The target is pyrimidine/purine nucleoside phosphorylase, an enzyme that splits nucleosides using phosphate. The stretch modelled here, which may be one domain of the protein, is: MLKHNTYFDGRVQSVGFERNGLKATVGVIEPGEYHFGTGAAERMTVTSGQLKVKQAGGNDWVTYPQGTSFEVAANSGFDVQAVGGPAAYLCEFLG

The binder is a nanobody of 124 residues, and its starting sequence is: QVQLQESGGGLVQAGGSLRLSCTVSGRTSSKSGMGWFRQAAGKGREFVAAMNLRDGTTYHTDSVKGRFTISKDSAKNTMYLQMNSLKPEDTAVYYCAHQYWFSERLDENQYSNWGQGTQVTVSS

Residues are numbered sequentially along each chain, so the nanobody numbers do not follow an antibody scheme. Every structure described here is predicted, and every effect comes from comparing computed interfaces, not from a measurement.

The site on the target is a mixed surface. Strand residues Y7, F36, G37, E42, N75, S76 and F93 form much of it, with F8 and G39 in loops beside them. It offers aromatic faces, exposed backbone and an acidic side chain, and the lysines K3 and K23 lie close by. The nanobody meets it with its long CDR3 loop. In the starting design, binder R105 packs against target Y7 and F36, forms a salt bridge with E42, and uses its side chain to hydrogen-bond the backbone of G37. Around it, Y100 packs on N75, W101 lies over G37, A56, S76 and G77, S103 hydrogen-bonds the backbone of G37, E104 packs on F8, D107 hydrogen-bonds and packs on Y7, N109 packs on F93, and S112 hydrogen-bonds N75. This is the first working design.

The first mutant carries F102→H and Y111→N, both in CDR3. In the working design F102 makes only light contact with target G37, and Y111 only light contact with G39. Note: F102→H with Y111→N is expected to weaken the complex with the target, so neither mutation is kept. The model no longer places the interface with confidence, so no new contacts can be read. Both mutations replace a large aromatic ring with something more polar, which may cost the loop some support, but the old contacts are too slight to explain the loss.

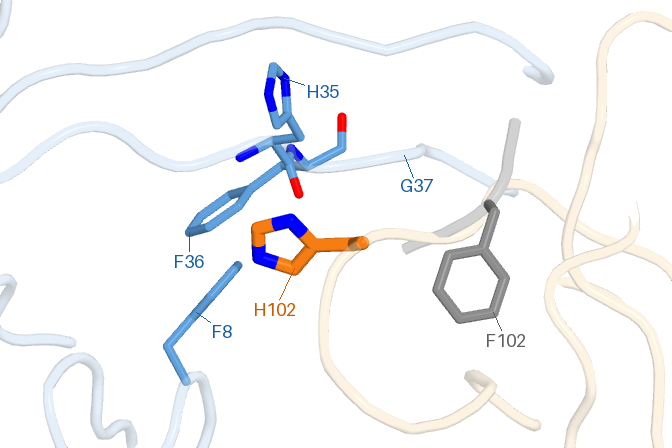
Binder mutation F102→H near target residues F8, H35, F36 and G37, with the old side chain in gray, the new one in orange and the target in blue. Throughout, dashed lines are the polar contacts of just the one model drawn; a bond that most other predictions lack is treated as absent in the text.

The next mutant combines F102→M, N109→D and Y111→W. N109 packs on target F93, while F102 and Y111 touch G37 and G39 only lightly. With all three in place, the binder is predicted to match the working design, which therefore stays as it is. D109 gives up F93 for a salt bridge with K23, M102 lightly touches H35 and G37, and W111 finds no steady partner. Elsewhere, D107 trades its contacts with Y7 for a salt bridge with K3, S103 packs on F36, and the side chain of E104 hydrogen-bonds the backbone of F8. The new charge pairing may simply offset the lost packing.

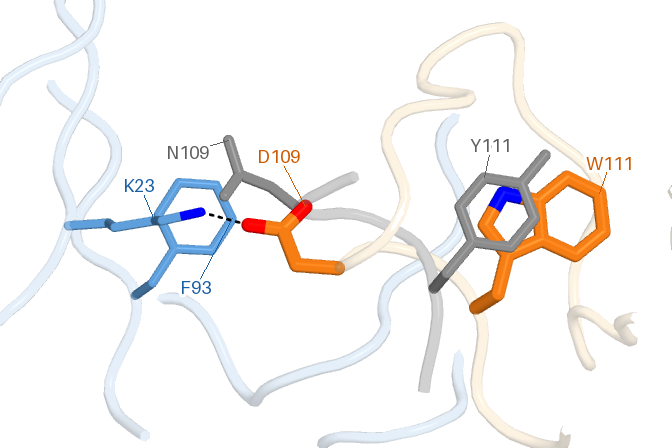
Binder mutations N109→D and Y111→W near target residues K23 and F93.

Another mutant pairs S103→D with N109→I. S103 packs on target G37 and its side chain hydrogen-bonds that residue's backbone; N109 packs on F93. After this pair of mutations, the binder is predicted to show a gain in affinity over the working design, and both are carried forward. D103 keeps the contacts S103 had. I109 still packs on F93, adds A40, and forms a backbone-to-backbone hydrogen bond with A40. D107 exchanges Y7 for a salt bridge with K23, E104 hydrogen-bonds the backbone of F8 through its side chain, and S112 now also packs on N75. A greasy side chain probably suits F93 better than a polar one, though the pair cannot be separated.

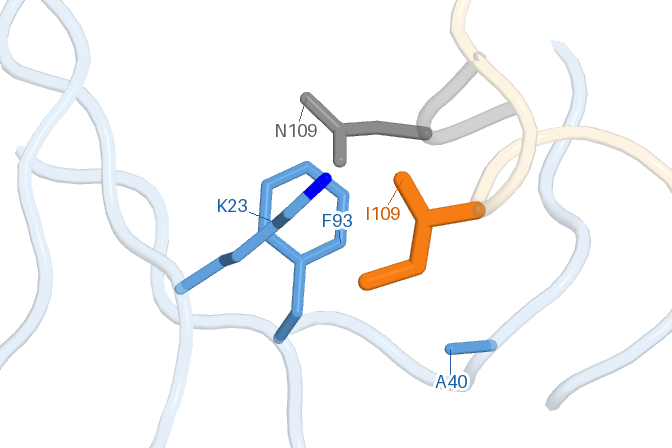
Binder mutation N109→I near target residues K23, A40 and F93.

On that new working design, the next mutant adds W101→S, L106→F and Q110→Y. W101 packs on target A56, S76 and G77. L106 has no steady target contact, and Q110 lightly brushes several residues, among them G37, E42 and F93. The triple variant, set against the working design, is predicted to be a much stronger binder of the target, and all three mutations are kept. S101 gives up the tryptophan's packing and hydrogen-bonds H35, Y110 packs on F93, and F106 still touches nothing steadily. D107 regains its hydrogen bond to Y7, R105 now packs on F8 as well, and D103 shifts its packing from G37 to H35, while E104 loses its hold on F8. An aromatic ring against F93 is a plausible contributor, but the gain belongs to the set.

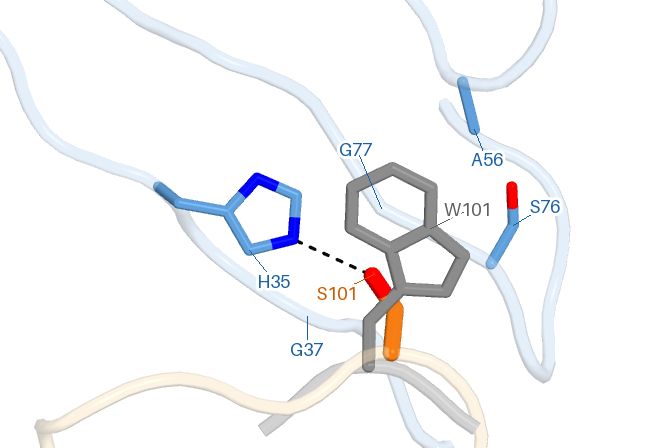
Binder mutation W101→S near target residues H35, G37, A56, S76 and G77.

The next mutant leaves CDR3 for CDR1 and changes S29→T alone. S29 has no steady contact with the target. Note: S29→T is expected to leave the complex with the target unchanged, and it is not carried forward. T29 makes no steady contact either. The mutation adds little bulk and keeps the hydroxyl, at a position away from the interface.

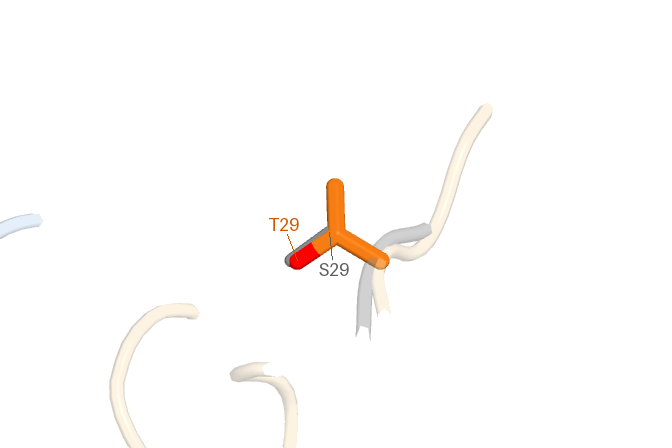
Binder mutation S29→T in CDR1, with no target residue close enough to be drawn.

Back in CDR3, a mutant brings together F102→Y, D107→N and Y110→N. F102 lightly touches target H35. D107 holds a salt bridge with K3 and both hydrogen-bonds and packs on Y7, and Y110 packs on F93. With these three in place, the binder is predicted to fall far short of the working design, which stands. Y102 touches H35 as lightly as before. N107 keeps only the hydrogen bond to Y7, and N110 hydrogen-bonds E42 and the backbone of G37 but leaves F93. Asparagine has no charge to offer K3 and no ring to offer F93, and either lack may matter.

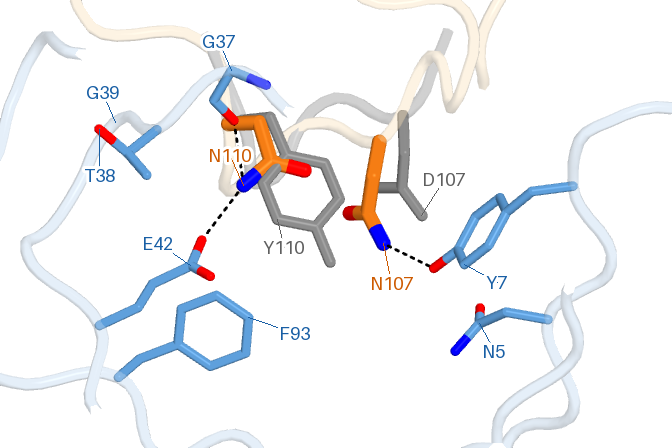
Binder mutations D107→N and Y110→N near target residues N5, Y7, G37, T38, G39, E42 and F93.

The next mutant is a single change, Q99→R, at a position that only lightly touches target G37. After Q99→R, the binder is predicted to show a gain in affinity over the working design, and R99 is carried forward. R99 itself touches G37 no more firmly than Q99 did. The one new contact is elsewhere, with I109 now packing on K23 as well as F93. The benefit can be assigned to this mutation, but the contacts don't really explain it.

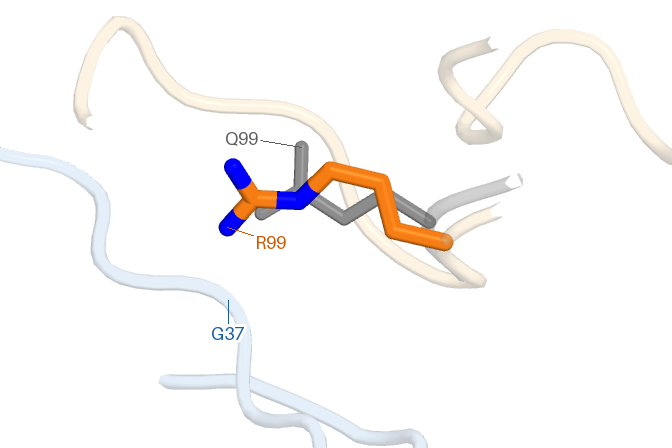
Binder mutation Q99→R near target residue G37.

A further mutant tests R99→F with Y110→F. R99 lightly touches target G37, and Y110 packs on F93. The double variant, set against the working design, is predicted to be a far weaker binder of the target, and it is set aside. No confident interface remains to inspect. One mutation removes a positive charge and the other only a hydroxyl, so the change at 99 is the more drastic, but the two are not separated.

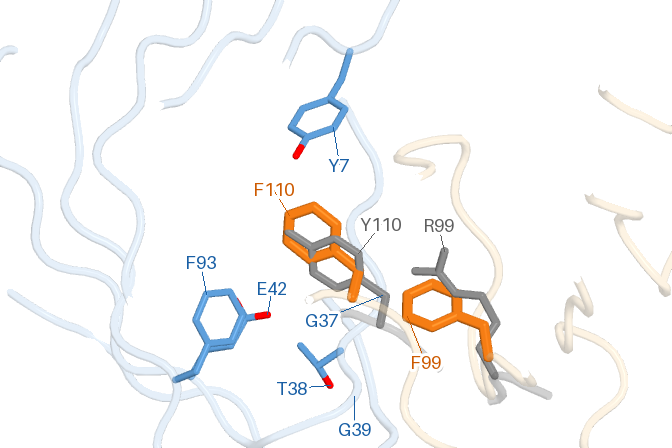
Binder mutations R99→F and Y110→F near target residues Y7, G37, T38, G39, E42 and F93.

The next mutant changes D107→E alone. D107 pairs with target K3 and both hydrogen-bonds and packs on Y7. Note: D107→E is expected to leave the complex with the target unchanged, so D107 stays. E107 reproduces all of those contacts, although R105 loses its packing on F8. Glutamate carries the same charge on a slightly longer side chain, which probably explains why it serves as well.

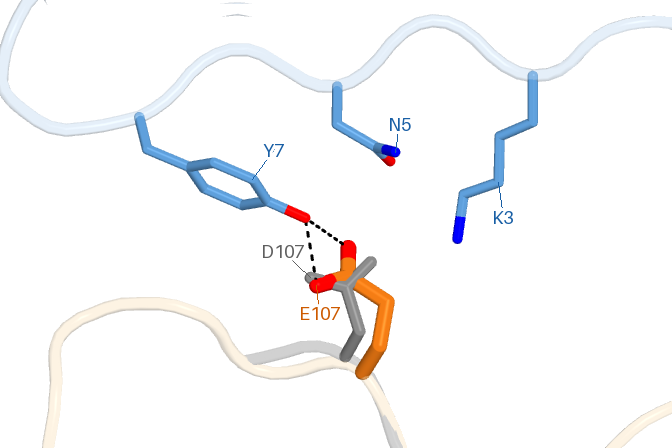
Binder mutation D107→E near target residues K3, N5 and Y7.

Another mutant joins F102→L, D107→W and S112→A. F102 grazes target H35, D107 makes its contacts with K3 and Y7, and S112 hydrogen-bonds N75. With these mutations, the binder is predicted to do far worse than the working design, which is unchanged. The nanobody settles into a different pose, where W107 packs on E18 and K23, A112 packs on Y7, F8 and F36, and L102 has no steady partner. Tryptophan is bulky and cannot supply the charge that pairs with K3, which may help to dislodge the loop.

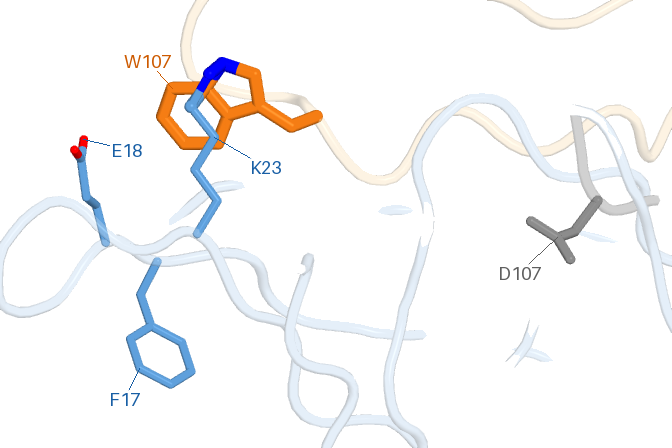
Binder mutation D107→W near target residues F17, E18 and K23, with the old binder laid onto the new pose.

The next mutant carries D103→S and Y110→W. D103 packs on target H35, and its side chain hydrogen-bonds the backbone of G37; Y110 packs on F93. After this pair, the binder is predicted to show a large loss in affinity relative to the working design, and neither mutation is kept. The interface is no longer placed confidently. Serine gives up the negative charge and tryptophan is larger than tyrosine, but which change does the harm is unresolved.

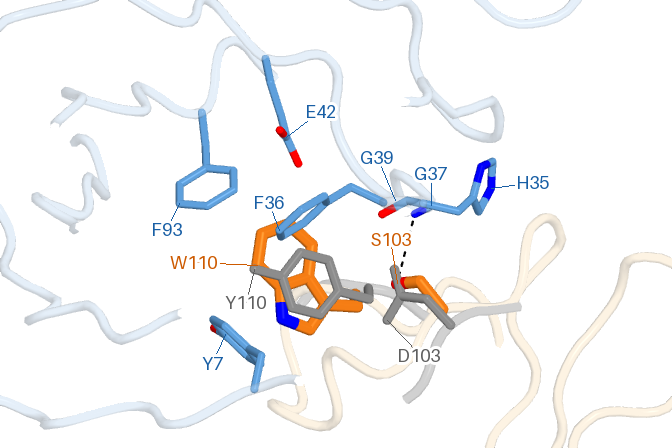
Binder mutations D103→S and Y110→W near target residues Y7, H35, F36, G37, G39, E42 and F93.

A triple mutant follows, with R99→K, D107→A and Y110→F. R99 has its light contact with target G37, D107 its links to K3 and Y7, and Y110 its packing on F93. The triple variant, set against the working design, is predicted to be a far weaker binder, and it is dropped. K99 still grazes G37, and F110 packs on F93 and also Y7. A107 only brushes Y7, and I109 loses K23. R105 gains a salt bridge with E42 and E104 packs on F8, without rescuing the mutant. The clearest loss is at 107, where alanine has neither the charge nor the polar group of aspartate.

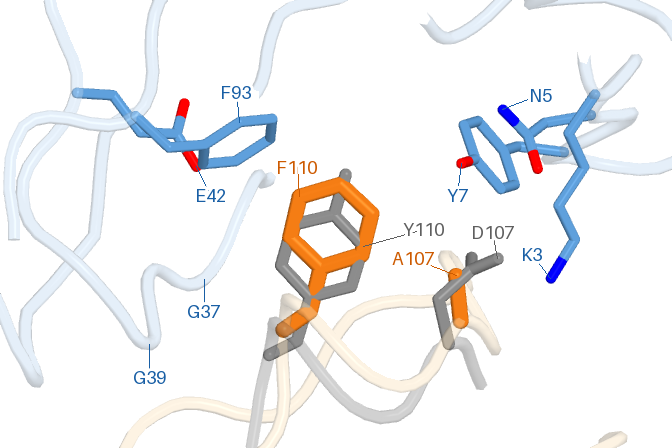
Binder mutations D107→A and Y110→F near target residues K3, N5, Y7, G37, G39, E42 and F93.

The next mutant combines R105→Y and I109→M. R105 packs on target Y7, F8 and F36, and its side chain hydrogen-bonds the backbone of G37; I109 packs on K23 and F93. Note: R105→Y with I109→M is expected to weaken the complex with the target severely, and the working design stays. No reliable contacts emerge. Tyrosine lacks arginine's charge and length, which may matter more than exchanging one greasy side chain for another, though the pair leaves this open.

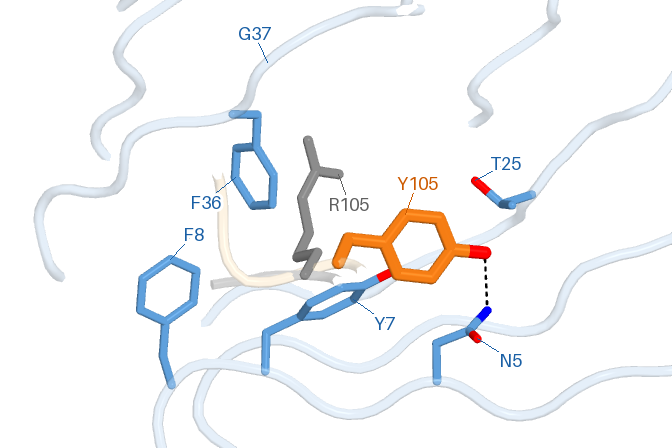
Binder mutation R105→Y near target residues N5, Y7, F8, T25, F36 and G37.

Another mutant makes the centre of the loop greasier, with E104→I, R105→F and Y110→I. E104 lightly touches target Y7 and F8, R105 has the contacts just described, and Y110 packs on F93. With all three in place, the binder is predicted to fall far below the working design, and none is kept. The model gives no confident interface. Two charged groups and an aromatic ring disappear together, so the loss has several possible sources.

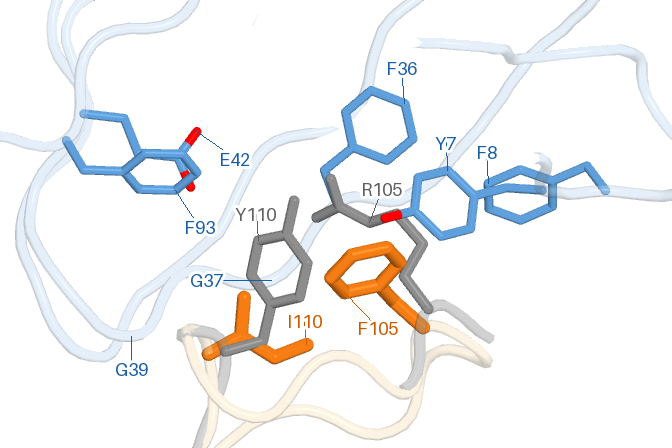
Binder mutations R105→F and Y110→I near target residues Y7, F8, F36, G37, G39, E42 and F93, with the variant laid onto the earlier pose.

The next mutant isolates one position with Y110→S. Y110 packs on target F93. After Y110→S, the binder is predicted to show a large loss in affinity relative to the working design, and Y110 remains. S110 only brushes T38 and G39. R105 gains a salt bridge with E42, and I109 packs on A40 and bonds to it backbone to backbone, but D103 loses H35, R105 loses F8 and D107 stops packing on Y7. Serine is too small to replace the ring against F93, which is the likely reason.

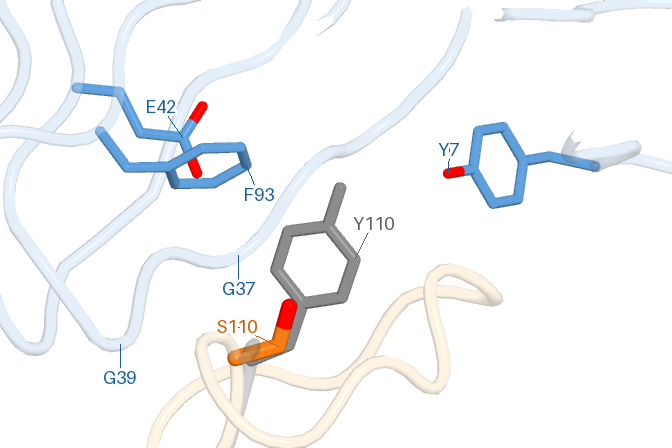
Binder mutation Y110→S near target residues Y7, G37, G39, E42 and F93.

A further mutant joins S101→I, R105→S and S112→T. S101 hydrogen-bonds target H35, R105 holds Y7, F8, F36 and the backbone of G37, and S112 hydrogen-bonds N75. The triple variant, set against the working design, is predicted to be a far weaker binder of the target, and it is not adopted. Again no dependable contacts can be read. Isoleucine cannot hydrogen-bond through its side chain, and serine is much shorter than arginine, so either could contribute.

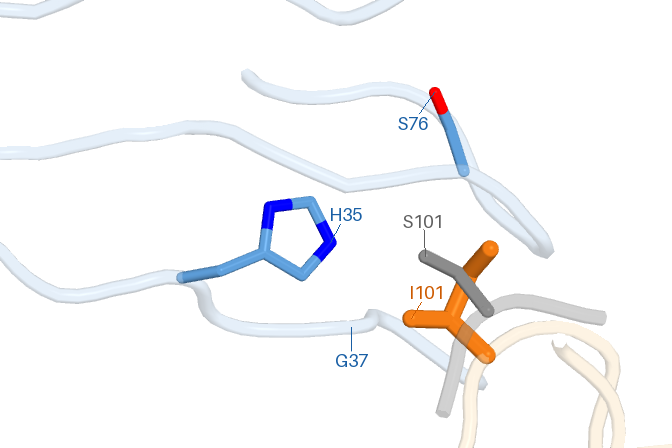
Binder mutation S101→I near target residues H35, G37 and S76.

The next mutant pairs D107→M with S112→Y. D107 joins target K3 and Y7, and S112 hydrogen-bonds N75. Note: D107→M with S112→Y is expected to weaken the complex with the target greatly, so both original residues stay. M107 packs on N5 and Y7, and Y112 packs on G39 and N75. Both positions still touch the target, but packing replaces the salt bridge and hydrogen bonds, and methionine has no charge for K3.

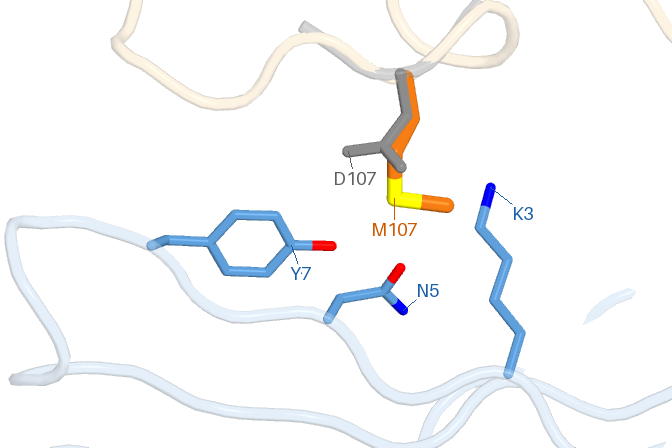
Binder mutation D107→M near target residues K3, N5 and Y7.

Another mutant changes D103→T and R105→N. D103 packs on target H35 and hydrogen-bonds the backbone of G37 through its side chain, and R105 holds Y7, F8, F36 and that same backbone. With both in place, the binder is predicted to do far worse than the working design, and neither is carried forward. The pose shifts: T103 hydrogen-bonds N5 and packs on N5 and Y7, while N105 packs on K3 and hydrogen-bonds N5. Both replacements are uncharged, and asparagine is too short to cover what arginine did, which may be why the original position is lost.

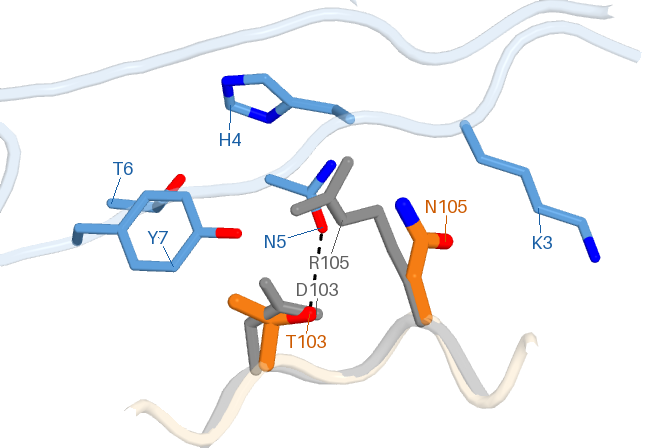
Binder mutations D103→T and R105→N near target residues K3, H4, N5, T6 and Y7, with the old binder laid onto the new pose.

The best design is therefore the one that gained R99. It differs from the start by Q99→R, W101→S, S103→D, L106→F, N109→I and Q110→Y, and it is predicted to bind far more strongly than the starting design. Its sequence is: QVQLQESGGGLVQAGGSLRLSCTVSGRTSSKSGMGWFRQAAGKGREFVAAMNLRDGTTYHTDSVKGRFTISKDSAKNTMYLQMNSLKPEDTAVYYCAHRYSFDERFDEIYYSNWGQGTQVTVSS

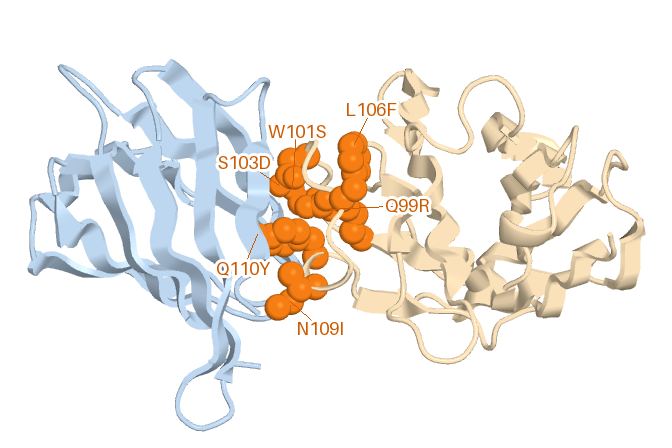
The whole predicted complex, with the target in pale blue, the binder in pale orange, and the side chains that differ from the start as orange spheres.

What the predictions favor for this target is a CDR3 that combines charge and aromatic packing. Position 110 has the clearest lesson: it wants an aromatic side chain against target F93, and serine alone is enough to undo much of the predicted strength. Tyrosine is the safe choice, since phenylalanine and tryptophan appear only in mutants that fail alongside other changes. Position 107 wants an acid facing K3 and Y7. Aspartate and glutamate are interchangeable there, while asparagine, alanine, methionine and tryptophan all occur in much weaker mutants, though never alone.

Position 105 appears to want arginine, which spans Y7, F8, F36 and the backbone of G37. Tyrosine, phenylalanine, serine and asparagine all coincide with heavy losses, again in company. Aspartate at 103, a greasy isoleucine at 109 near F93 and K23, and a small polar serine at 101 near H35 all arrived in winning sets, so their individual shares are unknown. Serine at 112, beside N75, is best left alone, as every mutant that alters it does far worse, always with other changes present. Arginine at 99 helps by itself, for reasons the contacts don't show.

The main things to avoid are removing the acid at 107, trading the arginine at 105 for something shorter or uncharged, and shrinking the ring at 110. New contacts are no guarantee either: several much weaker mutants gain hydrogen bonds, packing or a salt bridge while losing the anchors that hold the loop in place.